The binder, a nanobody, covers a surface of the nitrogen regulatory protein P-II formed by two helices and a short stretch of loop, where alanines and leucines lie among charged and polar side chains.

Target: MKLVTAVIKPFKLDEVREALSALGVQGLTVTEVKGFGRQKGQTEIYRGAEYMVSFLPKVKLEVAITDNLVDQVVEAITKTAQTGKIGDGKIFVLDVSQAVRIRTGETGDDAL

Starting binder: EVQLVESGGGLVQAGGSLRLSCVASGITISNHFLAWYRQPPGNERDWVATITPNFTNYADSVKGRFTVSRDNAKNTLYLQMNSLEPEDTATYYCWDIDVLIWGQGTLVTVSS

Structure prediction before any mutation:
Amino acid sequence: MKLVTAVIKPFKLDEVREALSALGVQGLTVTEVKGFGRQKGQTEIYRGAEYMVSFLPKVKLEVAITDNLVDQVVEAITKTAQTGKIGDGKIFVLDVSQAVRIRTGETGDDAL
Amino acid sequence: EVQLVESGGGLVQAGGSLRLSCVASGITISNHFLAWYRQPPGNERDWVATITPNFTNYADSVKGRFTVSRDNAKNTLYLQMNSLEPEDTATYYCWDIDVLIWGQGTLVTVSS
Repeated sequence: MKLVTAVIKPFKLDEVREALSALGVQGLTVTEVKGFGRQKGQTEIYRGAEYMVSFLPKVKLEVAITDNLVDQVVEAITKTAQTGKIGDGKIFVLDVSQAVRIRTGETGDDAL
Repeated sequence: EVQLVESGGGLVQAGGSLRLSCVASGITISNHFLAWYRQPPGNERDWVATITPNFTNYADSVKGRFTVSRDNAKNTLYLQMNSLEPEDTATYYCWDIDVLIWGQGTLVTVSS
């Protein structure tokens, strides 16, 4: 079992969600976040001002999936979230050592 | 110009079969993630089936009755629909996930 986490541009969320749904992915958690990086917004007003135009709105999505879906899910997020511009985001895939469905106590892949 | 054009819809009796086609032009779809969706009258668009180079998946409501396939030589996506039920009545759309393009839809009406 893997946890796939992706930080993406907010306007791409609906397309990413629909692509993941088309792969049979069910639960998805979305968090509104702010991202800091090498985007041009942080280079405004160059002269002597340490001003912070530095955080831009992003969304973080998280989905727990079986190992056999990881490659398809990563590719689907990449294809649908990509614009080719700086700030498209990143995907991280994490090992899940334990998963438990709170309602039933089911564990591992059965908790999905 | 890139287009997806569905065809093969029509009126069919319950228990009958139809094969839908989605012909792509302006792109080659052989390695693309492709899906069928349907929109029942007065309802939201629902996922039906997905095909990737390595993967197929189906909504529970159509498993065992519908088969998604592609013919790379004809640049065409298919949906074989068997044992049709009145609940399958909908406009059916193909979606190319790689390029984020939808077809215009083809209407399927299943009479009891």

Every structure here, and every gain or loss, is estimated by computation rather than measured. Residues are numbered sequentially along each chain, with no antibody numbering scheme. Swapped residues always belong to the binder, and the partners they touch belong to the target.

Q: Step 1 makes N54L, I97L and L100I. Asn54 in CDR2 grazes Gln72, while in CDR3 Ile97 skims Ala19, Ala22 and Thr80, and Leu100 rests on Glu15. What happens?

A: Predicted affinity falls sharply, and the start remains the running best. No reliable pose emerges to show why, though leucine at 54 would put a greasy group beside a polar partner.

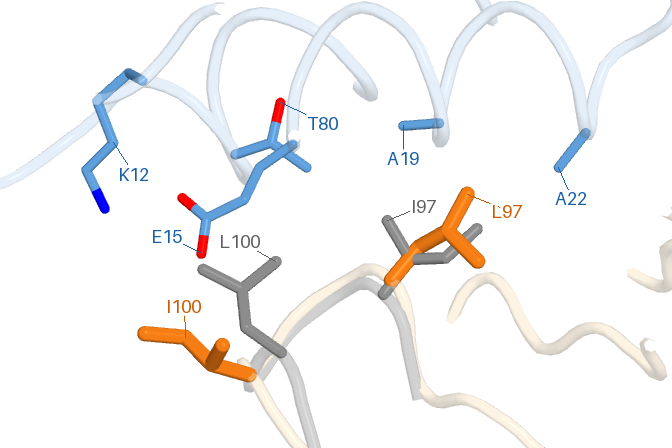
L100I and I97L on the earlier pose near Glu15, Ala19 and Ala22, with old side chains gray, new ones orange and target residues blue. Here and below, any dashes link polar atoms that lie close in one sampled model; the text counts only contacts that most of the models share.

Q: Step 2 makes F55L and N57V in CDR2. Phe55 lies against Leu23, Leu69 and Gln72, and Asn57 hydrogen-bonds to the backbone of Leu23. How does it fare?

A: Predicted affinity rises, and both swaps enter the running best. Leu55 keeps only Gln72, Val57 brushes Leu23 and Gly24, and the binder's Ile97 settles onto Ala19. Valine may suit the nonpolar Leu23, but the thinner CDR2 contacts do not readily explain the gain.

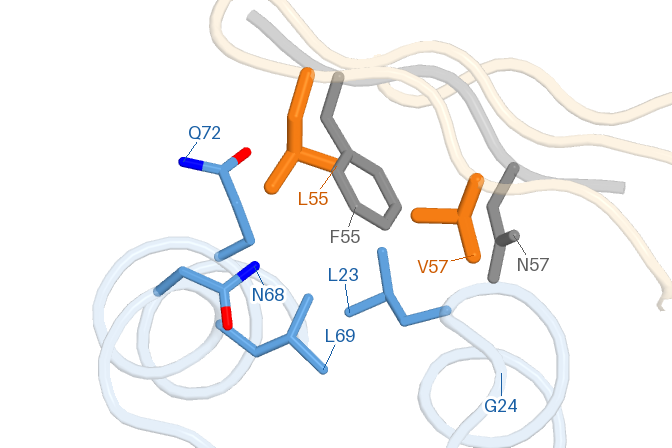
F55L and N57V beside Leu23, Gly24, Leu69 and Gln72.

Q: Phe33 in CDR1 covers Leu23, Gln72, Glu75, Ala76 and Lys79. Thr52 hydrogen-bonds to Gln72, and Asp98 forms a salt bridge with Lys79. What follows from F33Y, T52M and D98R?

A: The variant is far less likely to bind, by the model, and is dropped. Its placement is uncertain. Arginine would face a like charge on Lys79 and methionine cannot reproduce threonine's hydrogen bond, so either could contribute.

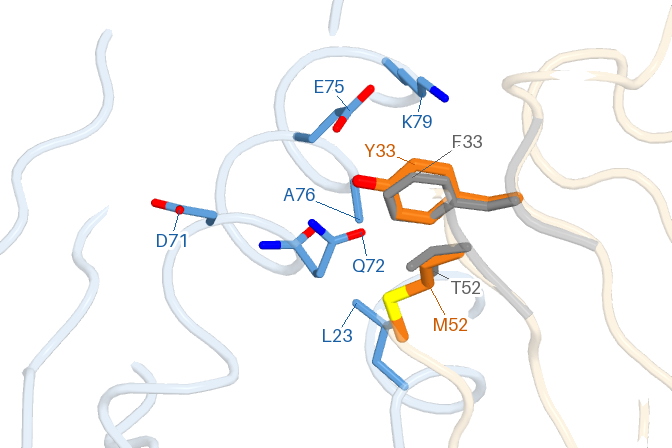
F33Y and T52M on the earlier pose near Gln72, Glu75 and Lys79.

Q: Step 4 tries W95L and D98S in CDR3, where Trp95 spans Glu18, Ala19 and Ala22, and Asp98 pairs with Lys79. What is the effect?

A: Predicted affinity decreases steeply, so the running best stands. The model finds no convincing complex. Losing both a broad ring and a charge pair plausibly loosens the loop's hold on both helices.

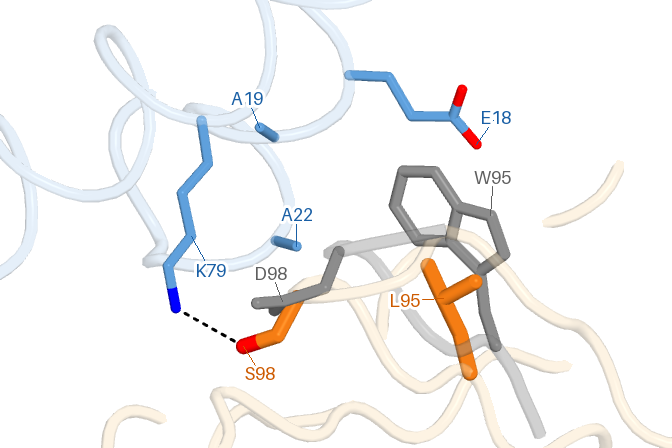
W95L and D98S with Glu18, Ala19, Ala22 and Lys79.

Q: Asn54 just reaches Gln72, Val57 brushes Leu23 and Gly24, and Ile97 sits on Ala19. What do N54F, V57P and I97S do?

A: They bring a large fall in predicted affinity and are discarded. No dependable pose results. Serine gives up nonpolar surface, and proline may distort the CDR2 backbone.

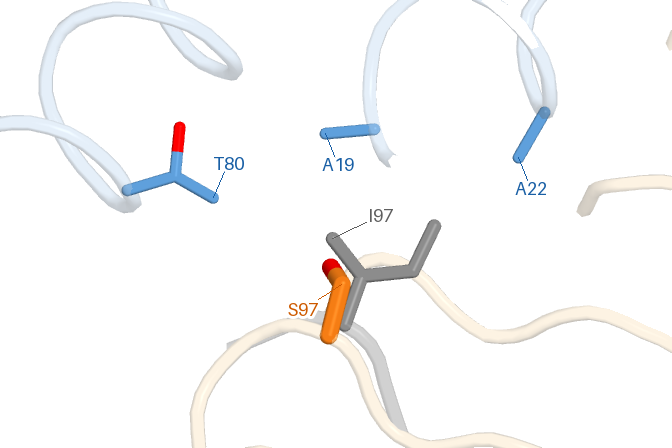
I97S on the earlier pose near Ala19, Ala22 and Thr80.

Q: Step 6 pairs A35P with I97V. Ala35 in CDR1 hardly meets Ala22, and Ile97 leans on Ala19. Which way does it go?

A: Predicted affinity decreases, and neither swap is kept. Pro35 now presses on Ala22, Val97 retains Ala19, and the binder's Val57 closes on Leu23. These contacts do not explain the loss, which might reflect backbone strain from proline.

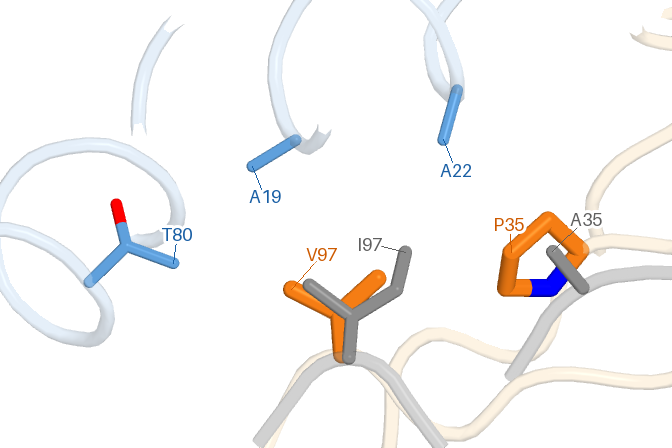
I97V and A35P facing Ala19, Ala22 and Thr80.

Q: Thr52 rests on Gln72 and hydrogen-bonds to it, while Asn54 grazes the same residue. What comes of T52S and N54S?

A: By the model, this variant is much less likely to bind, and it is set aside. It has no trustworthy pose. Serine keeps a hydroxyl, so lost bulk or altered loop shape may matter here.

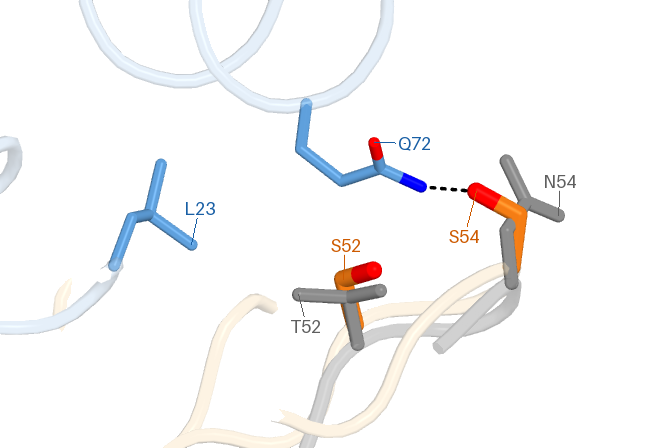
T52S and N54S near Leu23 and Gln72.

Q: Step 8 makes H32Y and F33L in CDR1. His32 skims Lys79, and Phe33 bridges Leu23 and the helix from Gln72 to Lys79. What is the result?

A: Predicted affinity falls a long way, leaving the running best unchanged. The binder cannot be placed with confidence. Leucine probably covers the helix less well than a flat ring, although H32Y may share the blame.

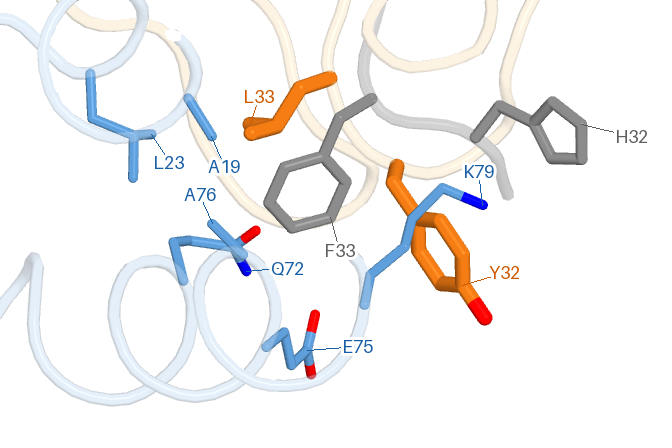
F33L and H32Y with Leu23, Gln72, Glu75, Ala76 and Lys79.

Q: Step 9 combines F33W, L55F and L100N. Phe33 bridges the two helices, Leu55 touches Gln72, and Leu100 lies on Glu15. How does this compare?

A: Predicted affinity increases, making this the running best. Trp33 covers Glu75, Ala76 and Lys79, Phe55 reaches Leu23 as well as Gln72, and Asn100 just meets Glu18. The binder's Asn54 gains a hydrogen bond to Glu75, while Thr52 lets go of Gln72 and Ile97 of Ala19. The larger rings and new bond may outweigh those losses, but no swap can be credited alone.

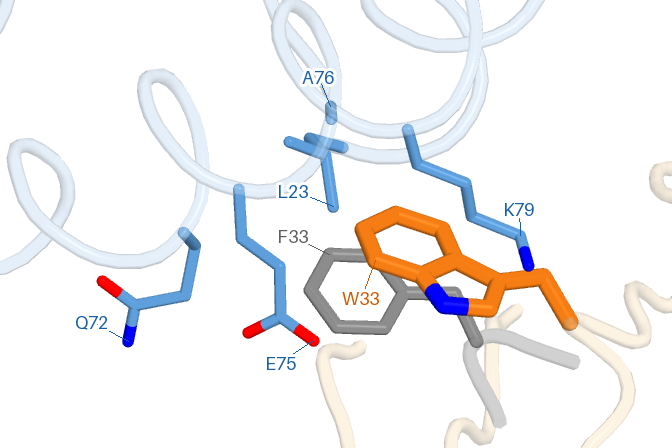
F33W against Glu75, Ala76 and Lys79.

Q: Phe55 rests on Leu23 and Gln72, Ile97 grazes Ala22, and Asp98 pairs with Lys79. What happens with F55I, I97P and D98P?

A: Predicted affinity falls heavily, and the swaps are rejected. No clear pose remains. Consecutive prolines would likely reshape CDR3, besides removing its acidic partner for Lys79.

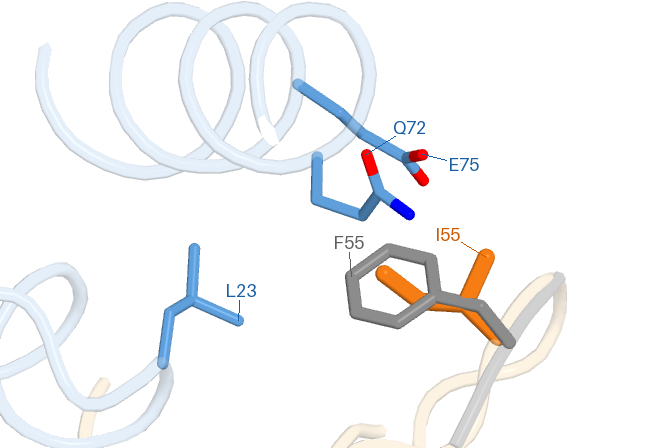
F55I on the earlier pose near Leu23, Gln72 and Glu75.

Q: Step 11 tries T50Y and F55Y in CDR2. Thr50 hydrogen-bonds to the backbone of Ala22, and Phe55 contacts Leu23 and Gln72. How does it turn out?

A: The variant is far less likely to bind, by the model, and goes no further. Its pose is unresolved. Tyrosine may be too large for a position so close to the target's backbone as 50.

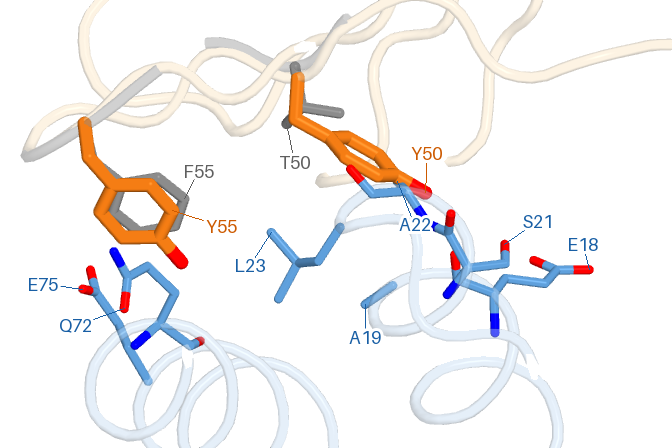
F55Y and T50Y on the earlier pose near Ala22, Leu23 and Gln72.

Q: Phe55 and Val57 both lie against Leu23, and Phe55 also meets Gln72. What do F55L and V57I bring?

A: Predicted affinity decreases greatly, and the running best holds. Leu55 retains only Gln72, Ile57 stays on Leu23, and the binder's Trp33 reaches Leu23, but Asn54 loses its bond to Glu75. That loss may matter. Since F55L was part of the gain in step 2, its effect may depend on its neighbors.

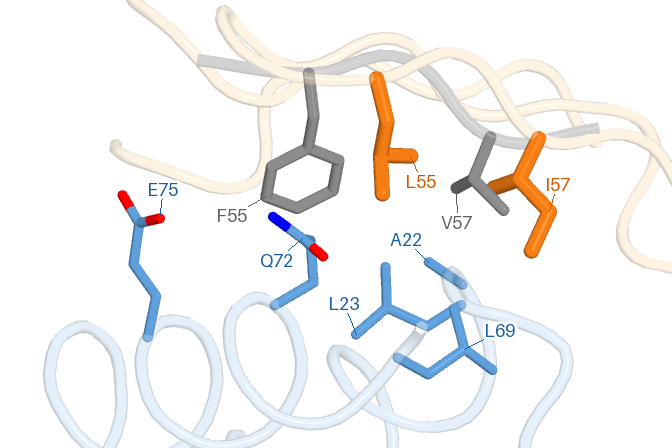
F55L and V57I beside Leu23, Gln72 and Glu75.

Q: Step 13 makes W33V and N54R. Trp33 covers Glu75, Ala76 and Lys79, and Asn54 hydrogen-bonds to Glu75. What follows?

A: There is a steep fall in predicted affinity, so both are dropped. The model settles on no firm arrangement. Arginine could in principle pair with Glu75, but it may be too long, and valine offers little of tryptophan's surface.

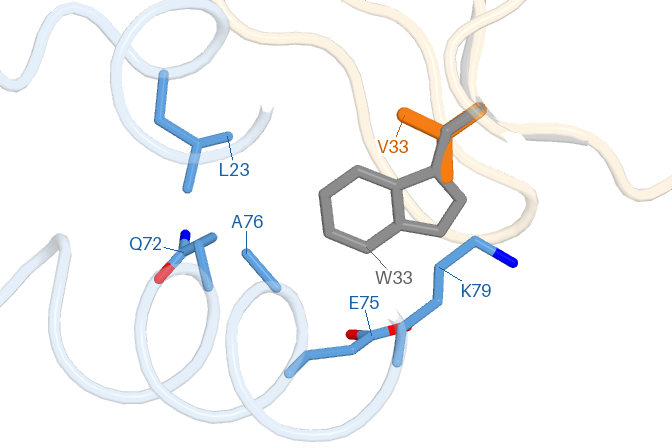
W33V on the earlier pose near Glu75, Ala76 and Lys79.

Q: Val57 sits against Leu23, and Ile97 lightly touches Ala22. What is the effect of V57P and I97S?

A: Binding becomes much less likely, by the model, and the pair is not kept. As in step 5, no credible pose appears, so these two swaps can do the damage without N54F. Which matters more remains unknown.

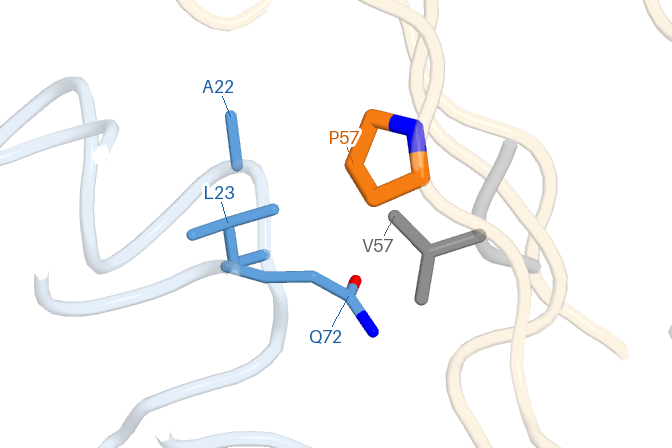
V57P near Ala22, Leu23 and Gln72.

Q: Step 15 tries F55N and D98T, where Phe55 leans on Leu23 and Gln72, and Asp98 bridges to Lys79. How does it fare?

A: Predicted affinity decreases sharply, and the running best stays. The complex is poorly defined. Asparagine is probably a weak partner for Leu23, and threonine has no charge to offer Lys79.

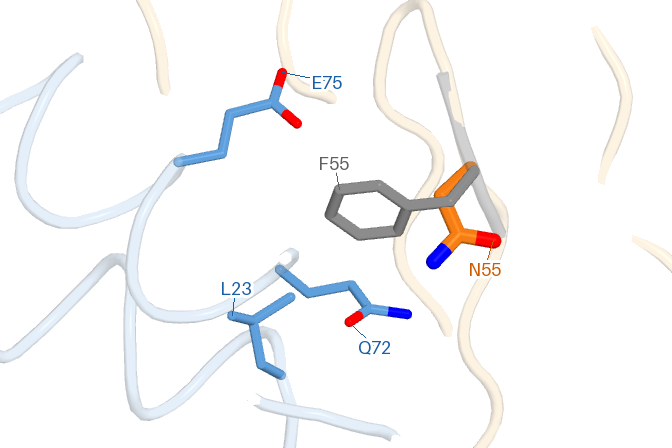
F55N on the earlier pose near Leu23, Gln72 and Glu75.

Q: Step 16 makes I97L and N100S in CDR3. Ile97 only skims Ala22, and Asn100 only skims Glu18. What happens?

A: Predicted affinity rises, and both swaps join the running best. Leu97 nestles against Glu18, Ala19 and Lys79, Ser100 still grazes Glu18, and the binder's Trp33 gains Leu23. Leucine's branching, farther from the backbone, may help it reach both helices. However, I97L is never tested alone, and it accompanied a large loss in step 1.

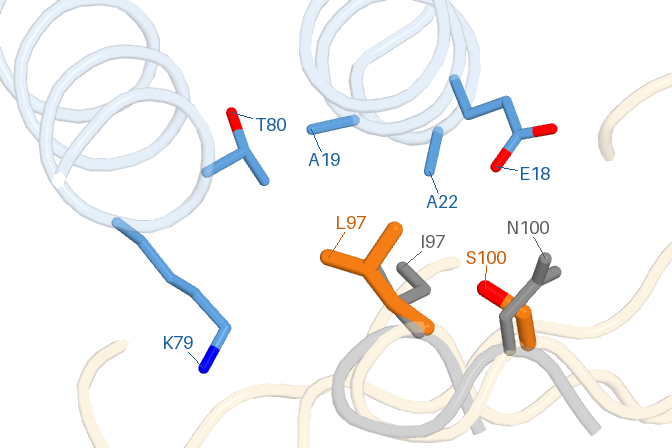
I97L and N100S with Glu18, Ala19, Ala22 and Lys79.

The step 16 design is the best overall, carrying F33W, N57V, I97L and L100S relative to the start. Its predicted affinity is far higher, and its modelled interface is moderately confident.

Final binder: EVQLVESGGGLVQAGGSLRLSCVASGITISNHWLAWYRQPPGNERDWVATITPNFTVYADSVKGRFTVSRDNAKNTLYLQMNSLEPEDTATYYCWDLDVSIWGQGTLVTVSS

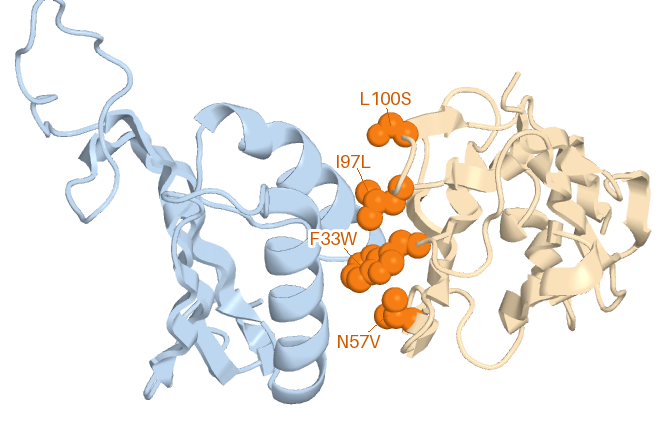
The final complex, with the target pale blue, the binder pale orange and side chains that differ from the start as orange spheres.

The predictions favor broad nonpolar side chains across this target's helices. On the binder, that means Trp33 over Leu23, Glu75, Ala76 and Lys79, Phe55 and Val57 around Leu23, Trp95 on Glu18, and Leu97 between the helices. Polar anchors complete the interface: Thr50 and the framework's Trp47 bond to the target's Ala22 backbone, Asn54 bonds to Glu75, and an acidic residue at 98 pairs with Lys79. Position 100 makes little contact and accepts a small polar side chain.

The predictions disfavor variants that shrink the rings at 33 or 95, remove the charge at 98, replace Asn54, enlarge Thr50 or put proline in the binding loops. Because every step changes several residues together, these preferences are inferred from combinations.